The starting design was a helical minibinder of 94 residues that lay against the strands and loops of MJ0206, an uncharacterized protein from Methanocaldococcus jannaschii.

Target sequence: MEFIIKAKGHKNVSATHKTTLEITKEDYLTPTGHCIIGIDADKSMTDFSEEFKEKLRNAKKIIVEIEVEGIKDTIIGEGHKDLILNHPTDMVIRKSNYICPRTLMINANKSAKDINREIVKKLKEGKELIFKIIV

Starting design: SEEERDRKLRKAMNELLRFLKENYPEQHKELVRALRRHEDQDLISQYIGALKDLLQILKKRPNREIIRHVDDALEEMHKQGVSVSEQAAVLKKI

Predicted structure:
Amino acid sequence: MEFIIKAKGHKNVSATHKTTLEITKEDYLTPTGHCIIGIDADKSMTDFSEEFKEKLRNAKKIIVEIEVEGIKDTIIGEGHKDLILNHPTDMVIRKSNYICPRTLMINANKSAKDINREIVKKLKEGKELIFKIIV
Amino acid sequence: SEEERDRKLRKAMNELLRFLKENYPEQHKELVRALRRHEDQDLISQYIGALKDLLQILKKRPNREIIRHVDDALEEMHKQGVSVSEQAAVLKKI
Repeated sequence: MEFIIKAKGHKNVSATHKTTLEITKEDYLTPTGHCIIGIDADKSMTDFSEEFKEKLRNAKKIIVEIEVEGIKDTIIGEGHKDLILNHPTDMVIRKSNYICPRTLMINANKSAKDINREIVKKLKEGKELIFKIIV
Repeated sequence: SEEERDRKLRKAMNELLRFLKENYPEQHKELVRALRRHEDQDLISQYIGALKDLLQILKKRPNREIIRHVDDALEEMHKQGVSVSEQAAVLKKI
């Protein structure tokens, strides 16, 4: 089962956060948003079906594919039965097992600092980001 | 070790304080006041109490940039074995 989100890069994308990676529906990014790689997302967790939320919560493996102008990166992590999955604007991939309302998945193998730097370069130019969640 | 844990907790709190001082001076003042209210407690109790107090203020006047930085501090406390369940409950209401 797949869920696809389109977002935009921004000149302030640094992708330097050591433990998290985030996309958001918000339309701004300051230099302090080290985890945010995409803004103006067209969907949020509120667009997840109840079936998709249940698959996320029960998933031993969640795959996120990030694509910018044909360059792809893959993040693998886990669901958890305590995932809330109703945040109106934000979703966060976490290397830790910390769960808050913004948490999409935990125990991820990559955070913002770990994604392909060629993707980050294109995101700094404002290019479109395709964020695909696969369970 | 407890010394390395406390060092990481102090670093996380100092990062939040620096962010607030530079960008949100009113919320910086509130966090400083909260830290003082809890100063007679051990380090962990002081920090989780102060963060909860700040989150109660944010519940009334939300700011998503501040919440992200509070979440970073809570994540570090969680990684160090500190229970943050009360703070998470306040976050759900924001």

Binder helix 4 supplied most of the interface, pairing charged side chains with opposite charges on the target and flanking target Tyr98, with support from helices 1 and 5. All structures and effects described here are computational predictions, untested by experiment.

The first variant combined H69S, D72Q and K79T in helix 4, where His69 had rested on target Thr32, Asp72 had hydrogen-bonded to target His17, and Lys79 had lain against target Ser96. Predicted binding was reduced. Ser69 made no lasting contact, Gln72 touched His17 without the hydrogen bond, and Thr79 only grazed Ser96. Any of these losses could have contributed.

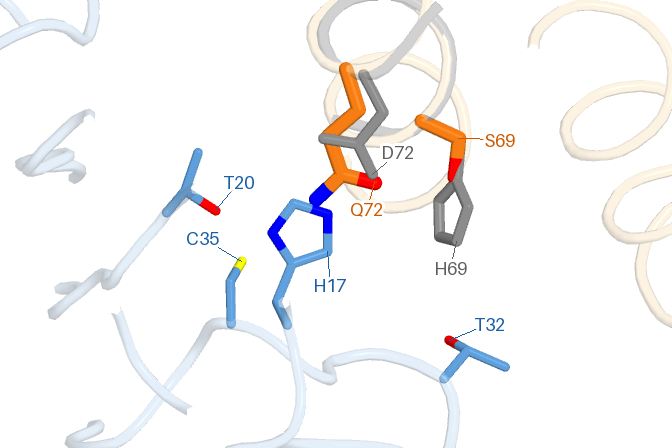
D72Q and H69S near target His17 and Thr32, with old side chains gray, new ones orange and target residues blue. Only one of the repeated predictions is pictured each time, with dashes for its possible hydrogen bonds; a bond that most other predictions lack is treated as absent in the text.

H78T replaced a helix 4 histidine that hydrogen-bonded to target Asn97 and leaned on Asn97 and Tyr98. It was computed to be unfavorable relative to the start. Thr78 kept only the Tyr98 contact, probably being too short to reach Asn97.

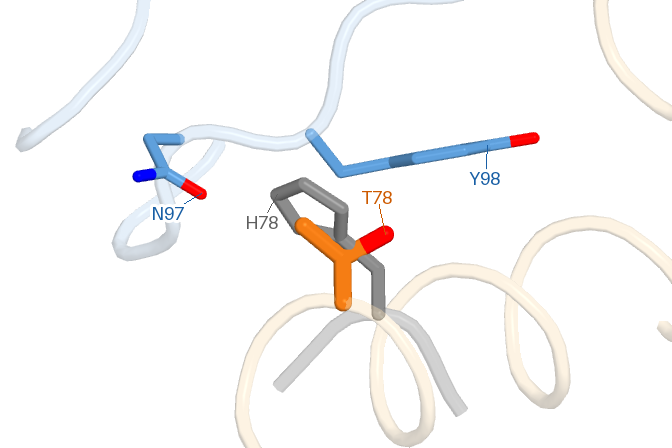
H78T beside target Asn97 and Tyr98.

F19Y, L74Y and E75L were tried together. Phe19 in helix 1 had touched target Thr32, and Leu74 target Tyr98, while Glu75 had formed a salt bridge with target Arg94 and hydrogen bonds to Thr19 and Ser96. Predicted binding was greatly reduced. The binder could not be placed reliably, so the cause is uncertain, though leucine cannot make glutamate's polar bonds and the tyrosines may have crowded the interface.

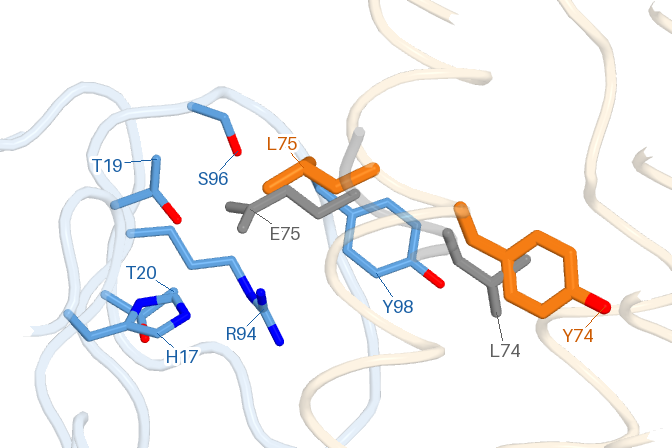
E75L and L74Y with target Thr19, Arg94, Ser96 and Tyr98.

H78S put serine in place of the histidine that met target Asn97 and Tyr98. Compared with the start, predicted binding was reduced. Ser78 hardly reached either residue, suggesting, as threonine had, that a small hydroxyl side chain cannot stand in for the ring.

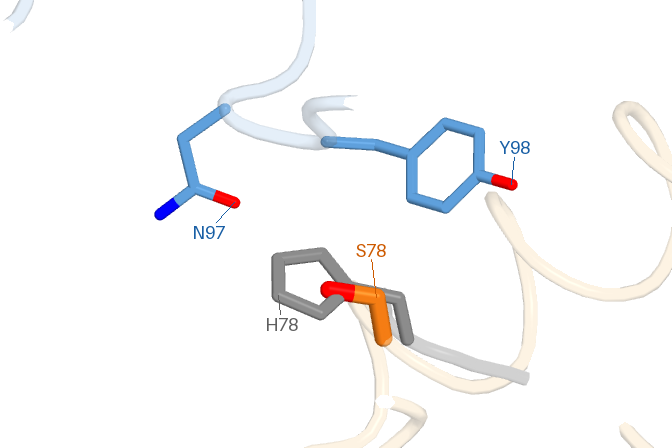
H78S beside target Asn97 and Tyr98.

K79T alone shortened the side chain lying against target Ser96. It was computed to be favorable, giving the best design so far. Thr79 had little contact with Ser96, but binder Arg64 gained a salt bridge to target Asp90, and binder Lys92 met target Pro101. The local contacts did not explain the gain. The result did point to H69S, D72Q or both as the first variant's liability.

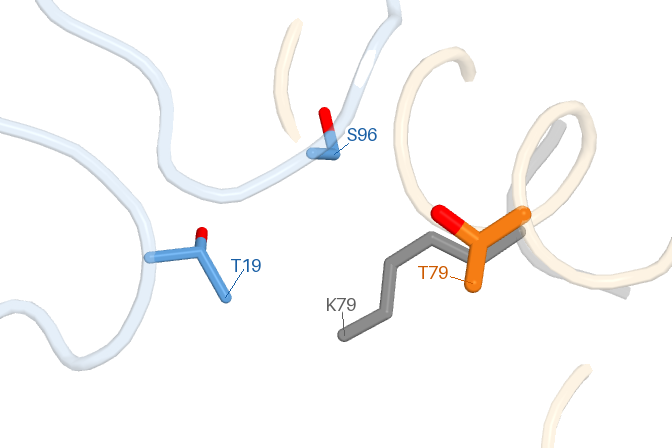
K79T near target Thr19 and Ser96.

N23T, H69Q and D72L were added to that design. Asn23 in helix 1 had brushed target Thr32, His69 had rested on it, and Asp72 had hydrogen-bonded to target His17. The combination was computed to be unfavorable. Thr23 and Gln69 made little or no contact, and Leu72 touched His17 without bonding to it. As in the first variant, losses at positions 69 and 72 were a plausible cause.

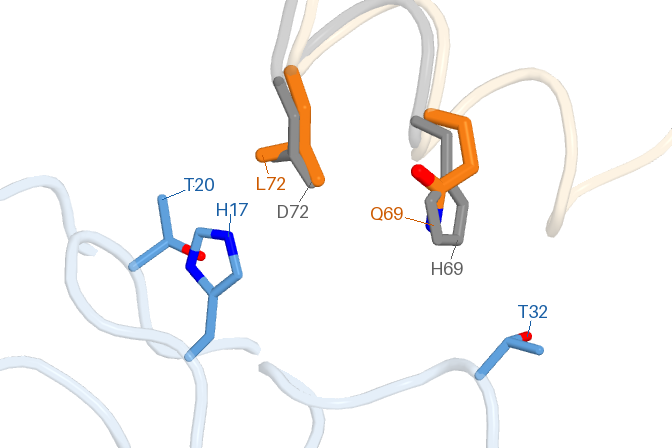
D72L and H69Q with target His17, Thr20 and Thr32.

The next variant carried F19N, N23L and R64Q. Phe19 and Asn23 had bordered target Thr32, while Arg64 in helix 4 had paired with target Glu26 and Asp90 and hydrogen-bonded to Thr89. Predicted binding was essentially unchanged, and the mutations were not kept. Asn19 still met Thr32, Leu23 reached target Thr30, and Gln64 hydrogen-bonded to Asp90, perhaps offsetting the lost salt bridges.

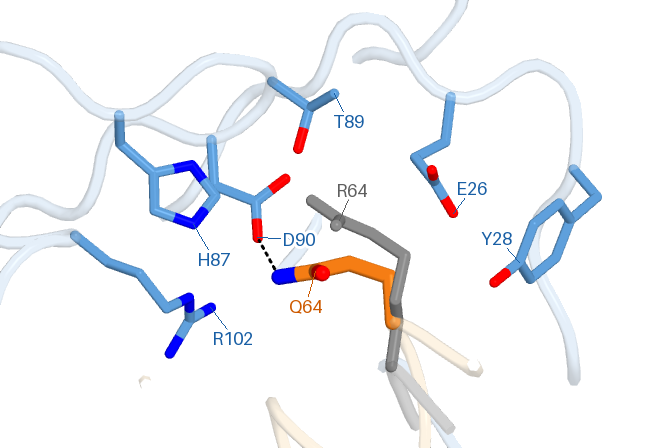
R64Q among target Glu26, Thr89 and Asp90.

L9I, T79M and V84Q changed a helix 1 leucine with no persistent target contact, the threonine near target Ser96, and a helix 5 valine against target Tyr98. Predicted binding was slightly improved, and all three were carried forward. Ile9 stayed out of the interface, Met79 settled against Ser96, and Gln84 hydrogen-bonded to the backbone of target Ile99. The longer reach of either new interface residue may have helped.

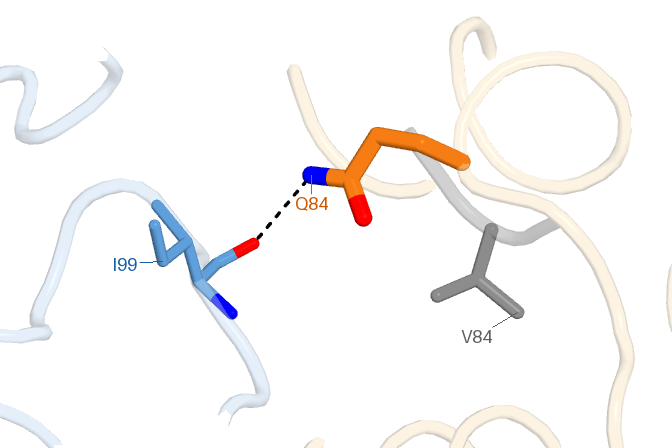
V84Q beside target Ile99, with the old binder overlaid on the new pose.

D71W, H78I and Q87Y came next. Asp71 had formed salt bridges with target Arg94 and Arg102 and a hydrogen bond to Tyr98, His78 had bonded to target Asn97, and Gln87 in helix 5 had skimmed Tyr98. The set was computed to be strongly unfavorable. No dependable binding arrangement emerged. Replacing an acid between arginines with a bulky, neutral ring was a likely cause, though it was not tested alone.

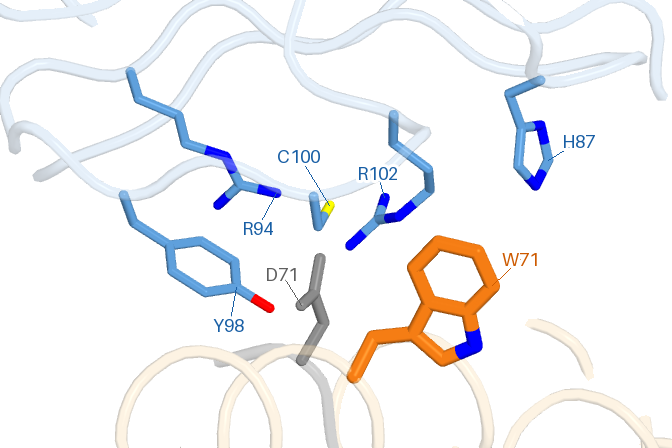
D71W with target Arg94, Tyr98 and Arg102.

A73V, Q87L and L91I altered Ala73, which lacked a regular target partner, Gln87 at the edge of target Tyr98, and Leu91, which by then lay on target Tyr98 and Cys100. Predicted binding was improved, making this the best design so far. Ile91 kept the same partners, while Val73 and Leu87 had no stable ones. Binder Glu75 regained contacts with target Thr19 and Ser96, and binder His78 fitted against target Asn97. The new hydrophobic side chains may have acted indirectly, by adjusting how helices 4 and 5 sat.

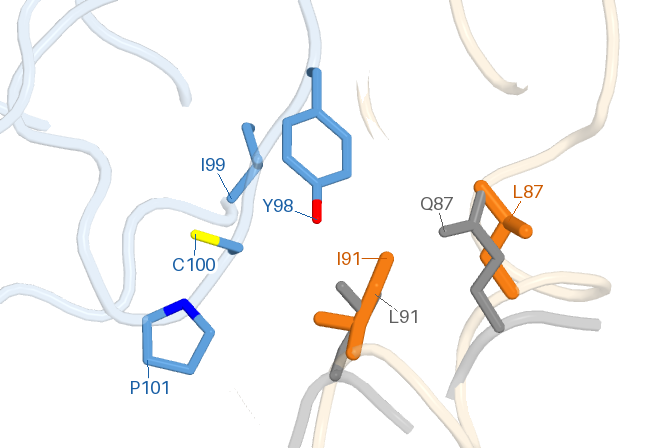
L91I and Q87L near target Tyr98, Ile99, Cys100 and Pro101.

E22K, Q56N and K93I changed residues in binder helices 1, 3 and 5, none in sustained contact with the target. Predicted binding was about the same, and they were not retained. The replacements also stayed clear of the target, which probably accounted for the result.

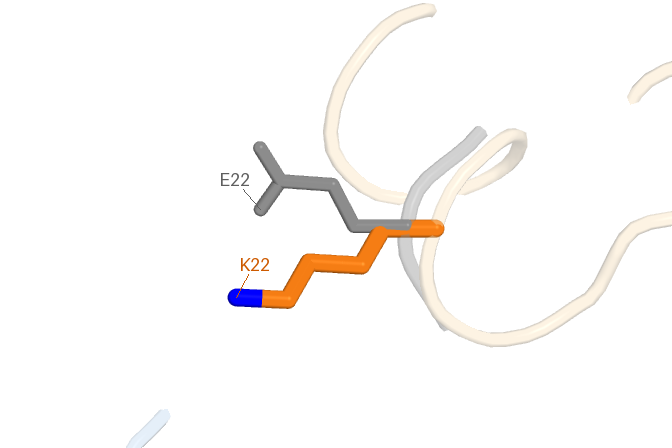
E22K on the binder, with no target residue near enough to show.

R64T, R68M and E75Y each removed a charge from helix 4. Arg64 had paired with target Glu26, Arg68 with target Glu22, Glu26 and Asp90, and Glu75 with target Arg94. Predicted binding was sharply reduced. Thr64 hydrogen-bonded to target Glu22, Asp90 and Arg102, Met68 moved to target Gly33 and Cys35, and Tyr75 kept only target Ser96. The helix appeared to have shifted, presumably for want of its salt bridges.

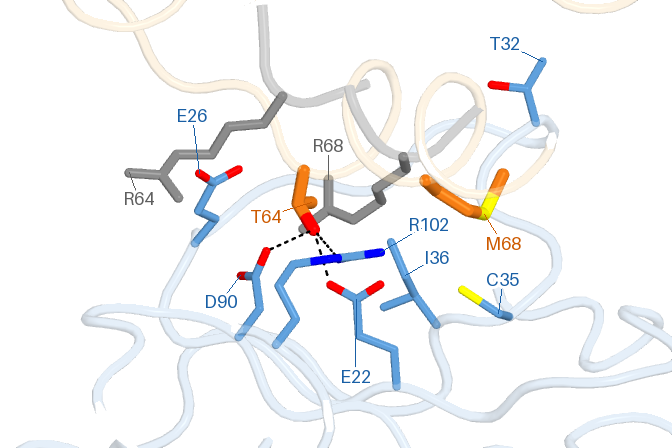
R64T and R68M with target Glu22, Glu26, Cys35, Asp90 and Arg102.

R64E alone reversed the charge of the arginine that engaged target Glu26 and Thr89. It was computed to be roughly neutral and was not adopted. Glu64 still touched Glu26, despite the like charges there and at target Asp90. Charge at position 64 therefore seemed to matter little, implicating R68M or E75Y in the preceding result.

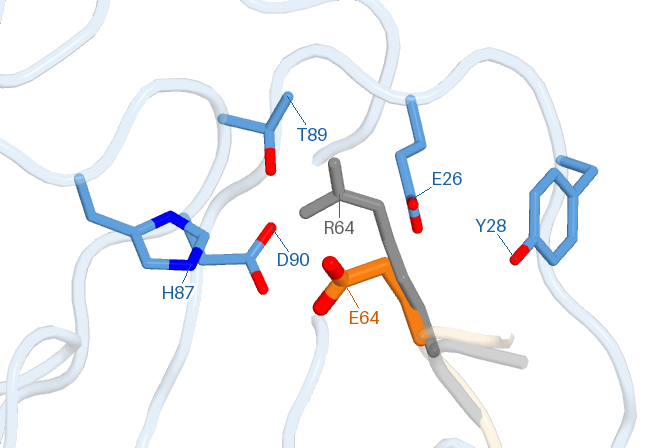
R64E among target Glu26, Thr89 and Asp90.

D71L, E75Q and H78Y replaced the acids that engaged target Arg94 and Arg102, along with the histidine bonded to target Asn97. They were computed to be highly unfavorable. The modelled placement was too uncertain to assign contacts, but leaving the target arginines without those acidic partners was a plausible explanation.

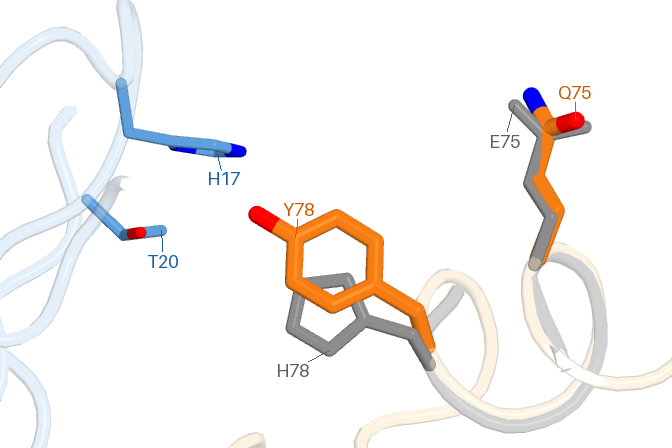
E75Q and H78Y with target His17 and Thr20, the old binder superimposed on the new pose.

The best design overall carried L9I, A73V, K79M (by way of threonine), V84Q, Q87L and L91I. Its interface was modelled with confidence, and predicted binding was greatly improved over the start.

Final design: SEEERDRKIRKAMNELLRFLKENYPEQHKELVRALRRHEDQDLISQYIGALKDLLQILKKRPNREIIRHVDDVLEEMHMQGVSQSELAAVIKKI

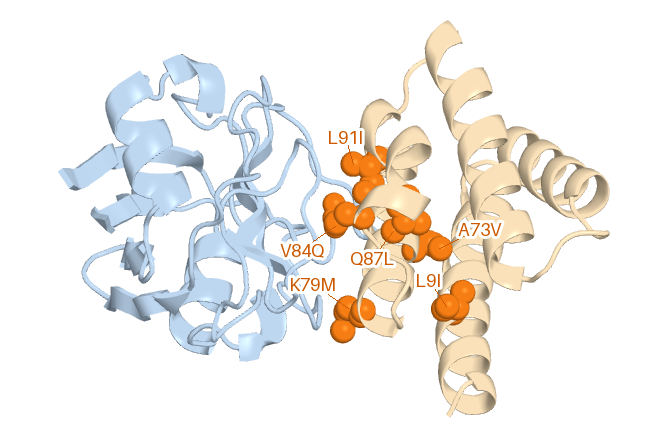
The final complex, with the target pale blue, the binder pale orange and side chains that differ from the start as orange spheres.

Against this target, the predictions favor a charge-matched helix 4, with binder Arg68 facing target Glu22, Glu26 and Asp90, binder Asp71 facing target Arg94 and Arg102, and binder Glu75 sharing Arg94. They also favor keeping binder His69 on target Thr32 and binder Asp72 bonded to target His17, although all these positions were changed only in combinations. Single mutations support histidine at binder position 78, spanning target Asn97 and Tyr98. Around this core, the preferred binder had Met79 on target Ser96, Gln84 bonding to the target backbone, and aliphatic Leu74 and Ile91 against Tyr98, while position 64 tolerated glutamine or glutamate. The predictions disfavor small hydroxyl residues at position 78 and combinations that trade the charges at 68, 71 or 75 for neutral or bulky hydrophobic side chains.